The surface this antibody Fv covers on its target, an HMA domain-containing protein, is made of two helices and an adjoining loop, where small hydrophobic residues lie among lysines and glutamates. Every structure and outcome here reflects a computed view of the interface, and none was measured in a lab.

The target sequence: MANITLTVKGMSCMGCVKSVKGVLEAIKGVSKVDVDLASGKTIIEYDAPIDVSVFEKAIDEAGFEVEQ

The starting design: VH: QITLKESGPTLVKPTQTLTLTCSFSGFSLSTSRVWAGWIRQPPGKALEWLALINHDDEKHHTTSLKTRLTISKDTSKNQVVLTMTNMDPVDTATYYCARTGEGGSFFYARFAIWGQGTTVTVSS VL: ELVLTQPPSVSAAPGQKVTISCSGSSSNFEYLAVSWYQQLPGTAPKLLIYDDDKRPSGIPDRFSGSKSGTSATLGITGLQTGDEADYYCGTVDMISQVAVFGGGTELTVL

A model of the two together, with the target as the first chain:
Amino acid sequence: MANITLTVKGMSCMGCVKSVKGVLEAIKGVSKVDVDLASGKTIIEYDAPIDVSVFEKAIDEAGFEVEQ
Amino acid sequence: QITLKESGPTLVKPTQTLTLTCSFSGFSLSTSRVWAGWIRQPPGKALEWLALINHDDEKHHTTSLKTRLTISKDTSKNQVVLTMTNMDPVDTATYYCARTGEGGSFFYARFAIWGQGTTVTVSS
Amino acid sequence: ELVLTQPPSVSAAPGQKVTISCSGSSSNFEYLAVSWYQQLPGTAPKLLIYDDDKRPSGIPDRFSGSKSGTSATLGITGLQTGDEADYYCGTVDMISQVAVFGGGTELTVL
């Protein structure tokens, strides 16, 4: 079990949180996603080797951006 | 043994509301962490997913029919209910109840257990 | 919305191998969990493959699944006349959060 923490910009409501959580949970191998609306802190737990660019692309397609 | 049984009318008229019930045996909707719901198949055509509901009452509906579909559960009767409004002849299909495996998220929806289906004809 | 495209039909002789493809319309398809279903004539569908390549208990290992890029593949070896059926791939669209099925593939065993 591995995890990564990303900061997601542009979330303003719980609807945004659901969208970000949804696209990340849809990725095969992802077991848990925790999103904090106030800080944008997003913790992803996964049990397969997944490149961080996969998470970044999914977040981008949901309409949000990962802080670098 | 887990079984799913669809019930409801086999003939409805255009504009009427269809209500279908899926009765479960061999597991409990109140305690099992599963998704259950409905898939339909028009005669000679492909499967079309309609809706799912889970133990926490979370729901997903197919986009094209979202305004016509309601999915609910009655845990005391161990049943899931689909309501579809404004029926049209193109809605003629076999309607299947199906359930996922335990512990899966919606995004890994895999319909491990199916009912036998019930054929609904929409005709004047 | 994600569209899953399958060939309308495939055929092969008993004892041979056949593959059935399922192409996703989005590049995100590579990262989605894909399932496969068999529907024998006049019966309800049955789950054959889940999570791209896993078999439920009771499914023989002559059924296999794989996925690469935007294409998933169901493989069937040692074809039997009892394998004549329609085969469907399925997954969930991550953006619209709906389940989707492919159009189905009719397998004929000649």

Binder residues carry H: for the heavy chain or L: for the light chain, and target residues have no prefix. Numbering is sequential along each chain.

Initially, CDR-H3 meets the target between G22 and V30, while the light chain touches both helices and the loop residue K28. Each trial modifies and is compared with the reference, the best design so far.

In trial 1, predicted affinity following H:K59→T + L:Y31→D turns out far lower. L:Y31, in CDR-L1, rests against V54 and shares a backbone hydrogen bond with K28, whereas H:K59, in CDR-H2, has no lasting contact. The variant cannot be placed reliably on the target. A charged aspartate is probably a poor partner for valine, although the two substitutions are not tested separately.

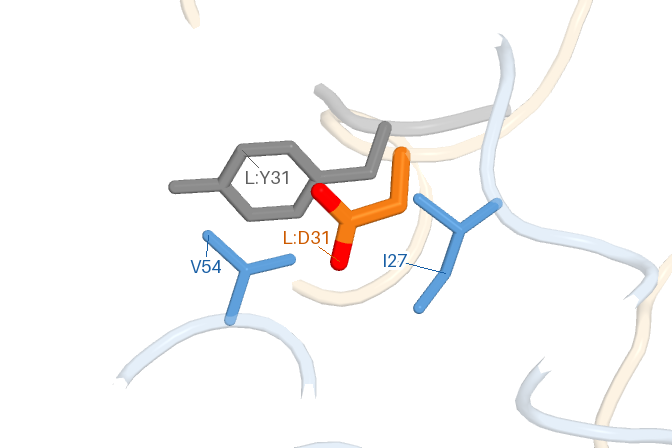
L:Y31→D is overlaid on the earlier pose near I27 and V54, with the old side chain gray, the new one orange and target residues blue. Each close-up shows one of several predicted models, with close polar atoms joined by dashes; the text goes by what most predictions agree on, which may be fewer bonds.

With L:Y31→V + L:A33→L in trial 2, modelled binding comes out much weaker than for the reference. Again no clear binding arrangement emerges. Valine is hydrophobic but may be too short to reach V54 as tyrosine does. Nearby in CDR-L1, L:A33 only grazes K28, and leucine could crowd that spot.

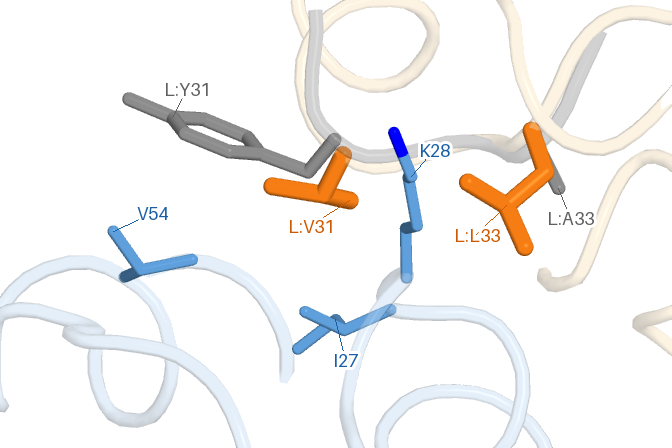
L:Y31→V + L:A33→L is superimposed on the earlier pose beside I27, K28 and V54.

With H:F106→Y in trial 3, the predicted complex seems more tightly bound, and this becomes the reference. The CDR-H3 phenylalanine has no consistent partner, while tyrosine brushes E25, and L:A33 now settles against K28. The added hydroxyl may suit this polar edge, though such light contact explains the gain only partly.

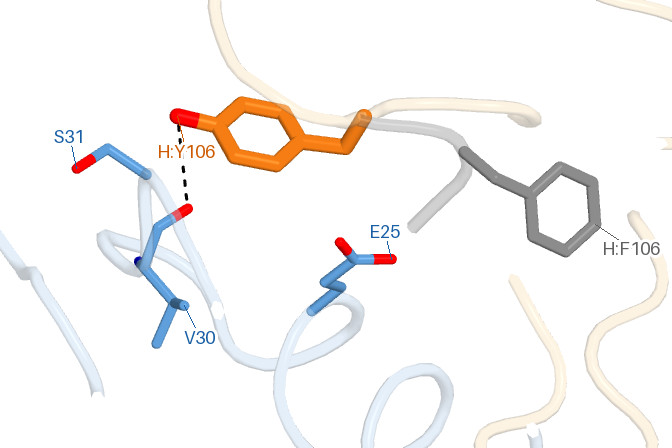
H:F106→Y appears near E25, V30 and S31, with the old binder laid onto the new pose.

In trial 4, computed affinity following H:Y106→F + L:V92→A turns out lower. The reversion gives up the touch on E25, and shortening L:V92 in CDR-L3 removes its contact with A26. Undoing the previous gain plausibly explains some of the loss, leaving the valine's share uncertain.

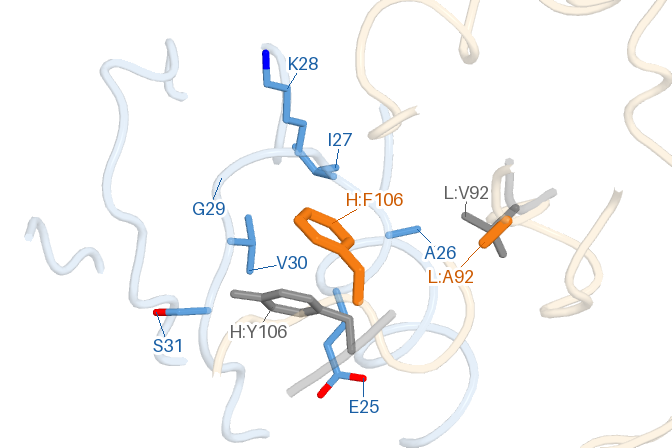
H:Y106→F + L:V92→A is shown along the target stretch from E25 to S31.

With H:S105→K + L:M94→F in trial 5, predicted binding comes out far weaker. In the reference, H:S105 of CDR-H3 hydrogen-bonds to the S31 backbone, and L:M94 of CDR-L3 lies across V23, A26 and A58. The variant's position is uncertain. A rigid ring may fit between the helices less well than flexible methionine, or lysine may fail to replace serine's short-range bond.

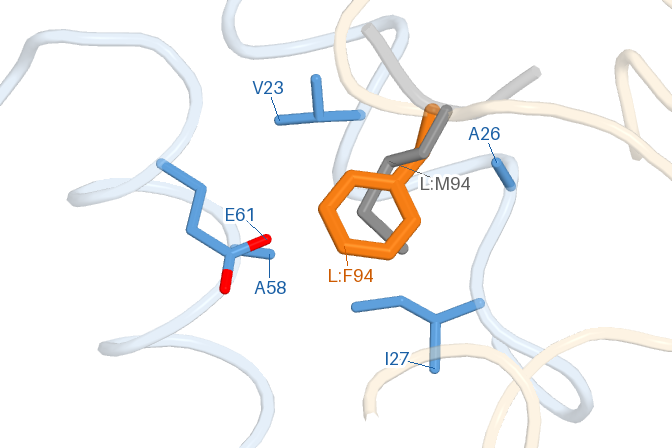
L:M94→F is drawn among V23, A26, I27, A58 and E61.

With H:F107→V in trial 6, the modelled complex seems about as tightly bound, so the reference stays. Phenylalanine at this CDR-H3 position leans on A26, whereas valine makes no persistent contact. The ring's contact therefore appears dispensable: a residue can touch the target without contributing much.

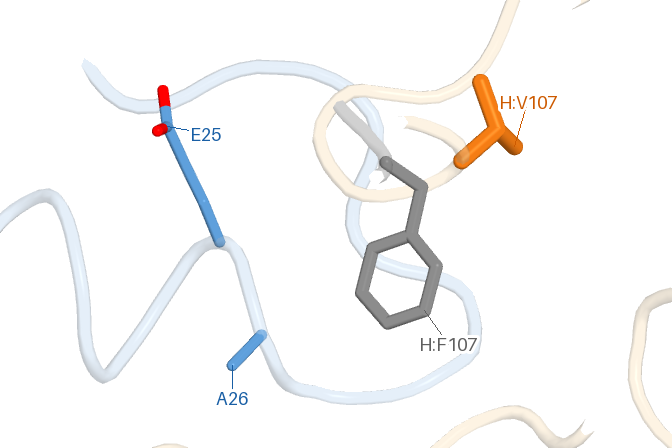
H:F107→V is seen beside E25 and A26.

In trial 7, expected affinity following H:S105→Q + L:A33→L turns out much lower. The serine's bond to the S31 backbone and the alanine's contact with K28 give way to a complex with no dependable geometry. Both positions have now been enlarged in two unfavorable pairs, which suggests limited room without showing which substitution is responsible.

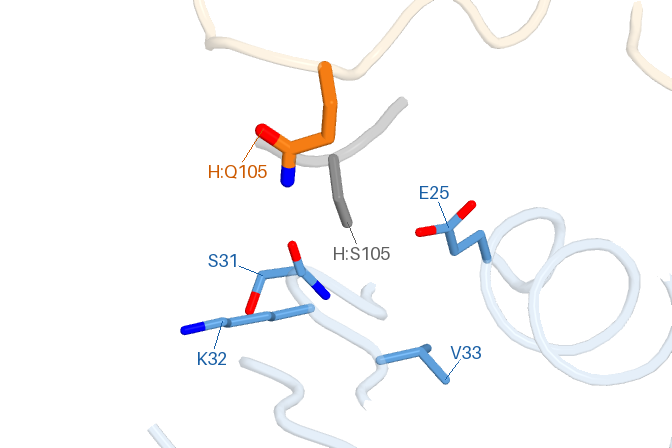
H:S105→Q is laid onto the earlier pose near E25, S31, K32 and V33.

With H:Y106→F + L:Q97→F in trial 8, computed binding comes out far weaker. L:Q97, in CDR-L3, sits against G22 and hydrogen-bonds to the K18 backbone, which a phenylalanine side chain cannot do. The variant has no convincing placement. Since the starting design forms a defined interface with H:F106, suspicion falls mainly on losing the glutamine.

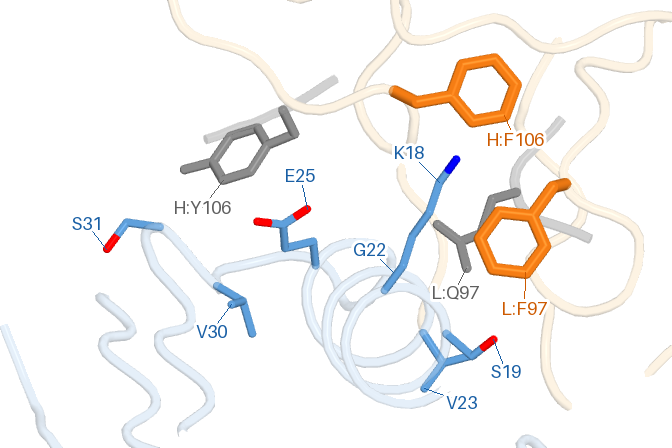
H:Y106→F + L:Q97→F is shown with target residues including K18, G22, E25 and S31.

With H:G104→A + L:S27→W in trial 9, the predicted complex seems more tightly bound, and both substitutions are carried forward. In CDR-L1, serine's hydrogen bond to K57 is traded for a tryptophan that spreads over V54, K57, A58 and E61 and hydrogen-bonds to E61. An indole can cover the carbon-rich parts of a helix while offering its NH to a carboxylate.

Meanwhile, the CDR-H3 alanine lacks glycine's faint contact with S31, L:N28 loses its bond to E61, and L:A33 no longer rests on K28. Tryptophan is the likelier source of the gain, but the pair does not isolate it.

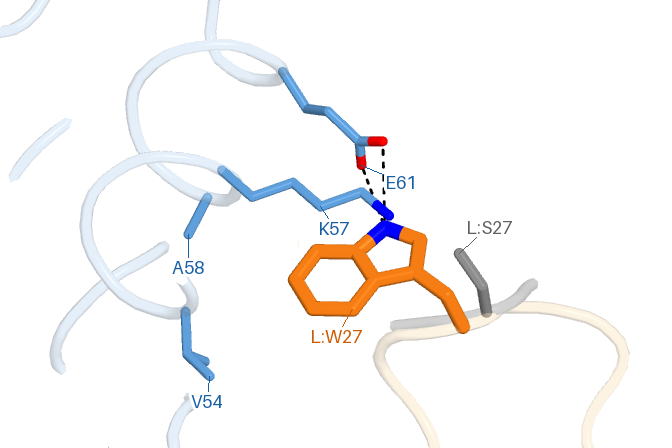
L:S27→W is drawn with V54, K57, A58 and E61.

In trial 10, modelled affinity following L:D51→Y turns out essentially unchanged, and the aspartate is kept. This CDR-L2 position exchanges a backbone hydrogen bond with K28 for packing against the same lysine. The two interactions may be of similar worth.

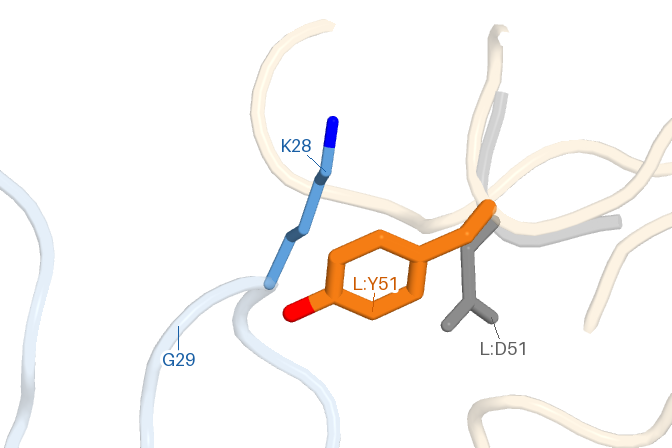
L:D51→Y appears next to K28 and G29.

With L:W27→Y in trial 11, predicted binding comes out weaker than for the reference. Tyrosine retains the contacts with K57 and E61, including the hydrogen bond, but misses V54 and A58. The binder also shifts: H:S105, L:A33 and L:V92 gain contacts, while H:F107 leaves G22 and H:Y108 lets go of K28 and G29. Tryptophan's broader hydrophobic face seems to matter, though the shift complicates that reading.

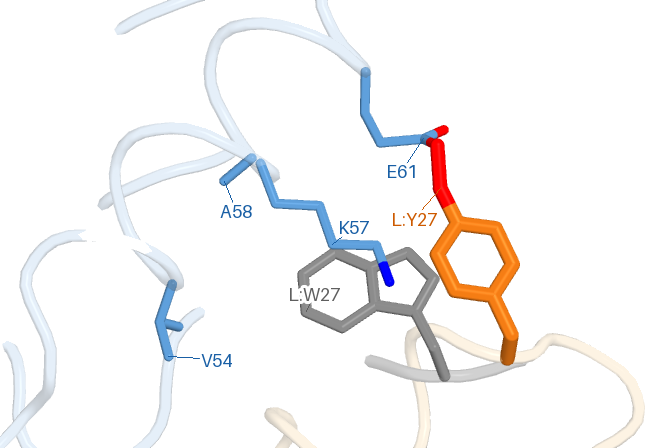
L:W27→Y is viewed against V54, K57, A58 and E61.

With L:L32→M in trial 12, the computed complex seems far more loosely bound. Leucine in CDR-L1 presses against A26, whereas methionine only skims A26 and K28. Both are hydrophobic and similar in size, so leucine's branched shape probably matters, although the contact change is modest for so large a loss.

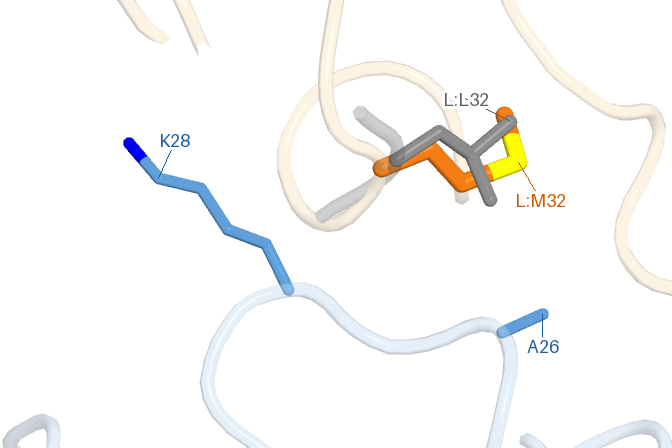
L:L32→M is shown beside A26 and K28.

In trial 13, predicted affinity following H:F107→W + H:A109→D turns out higher, giving a new reference. Phenylalanine's contacts with G22, E25 and A26 disappear, and the tryptophan has no stable partner, nor does either residue at H:109.

Their CDR-H3 neighbors rearrange instead. H:Y106 takes over from H:Y108 in lying against K28 and bonding to the G29 backbone, while H:Y108 bonds to the A26 backbone. In the light chain, L:M94 loses touch with A26. The benefit may come from reshaping the loop, and neither substitution can be credited alone.

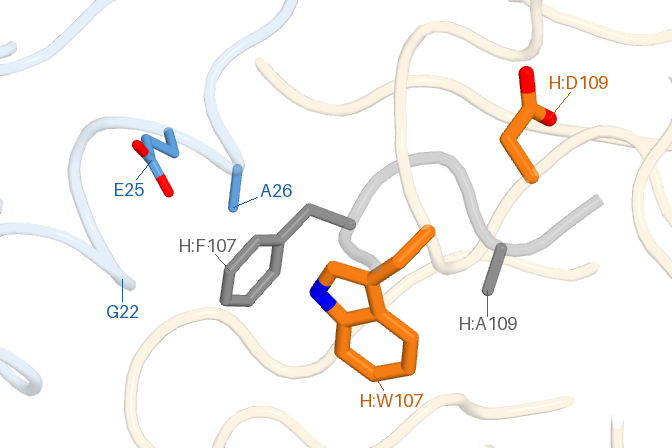
H:F107→W + H:A109→D is drawn with G22, E25 and A26.

With L:W27→Q + L:Q97→F in trial 14, modelled binding comes out much weaker. The pair removes the ring that covers V54, K57 and E61, along with the glutamine that now bonds to the G22 backbone, and no trustworthy docking remains. Earlier trials suggest that both losses could contribute.

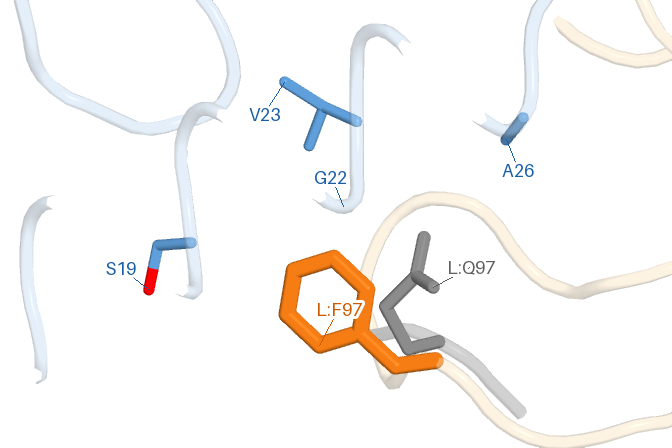
L:Q97→F is seen near S19, G22, V23 and A26.

With H:Y108→W + L:D52→Y in trial 15, the predicted complex seems much more loosely bound. Tryptophan keeps neither the tyrosine's packing nor its backbone bond at A26. In CDR-L2, the new tyrosine still touches K28 but cannot form aspartate's salt bridge. L:D51 also loses its backbone bond to K28, and L:M94 its contact with A58. Larger rings apparently do not make up for these specific polar interactions, though each substitution's share is unknown.

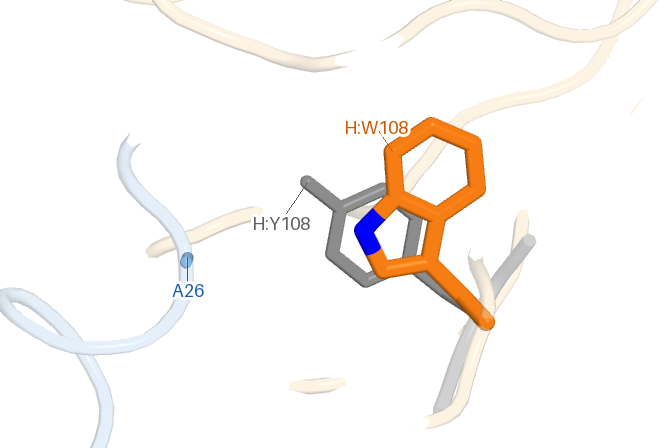
H:Y108→W is shown with A26.

The best design overall is the one from trial 13, carrying H:G104→A + H:F106→Y + H:F107→W + H:A109→D + L:S27→W. It is predicted to bind far better than the starting design, and its interface is modelled with confidence.

Its sequence: VH: QITLKESGPTLVKPTQTLTLTCSFSGFSLSTSRVWAGWIRQPPGKALEWLALINHDDEKHHTTSLKTRLTISKDTSKNQVVLTMTNMDPVDTATYYCARTGEGASYWYDRFAIWGQGTTVTVSS VL: ELVLTQPPSVSAAPGQKVTISCSGSSWNFEYLAVSWYQQLPGTAPKLLIYDDDKRPSGIPDRFSGSKSGTSATLGITGLQTGDEADYYCGTVDMISQVAVFGGGTELTVL

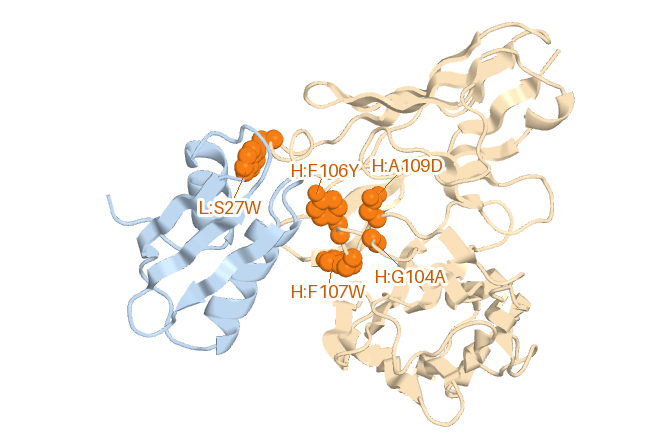
The whole final complex shows the target in pale blue and the binder in pale orange, with side chains that differ from the start as orange spheres.

On this target, the predictions favor a broad aromatic side chain with a hydrogen-bond donor at L:27, where tryptophan covers V54, K57 and E61 and outperforms tyrosine. They also favor keeping closely fitted hydrophobic residues: L:Y31 on V54, L:L32 on A26, and L:M94 against V23, I27 and A58. Around these, the preferred design meets K28 with the acidic L:D51 and L:D52, and satisfies exposed backbone with H:Y106 at G29, H:Y108 at A26 and L:Q97 at G22. H:107 and L:51 appear more tolerant of change.

The predictions argue against methionine at L:32. Less directly, because the evidence comes from paired substitutions, they also discourage shrinking L:Y31, enlarging L:A33 or H:S105, and putting bulkier rings in place of L:M94, L:Q97, L:D52 or H:Y108.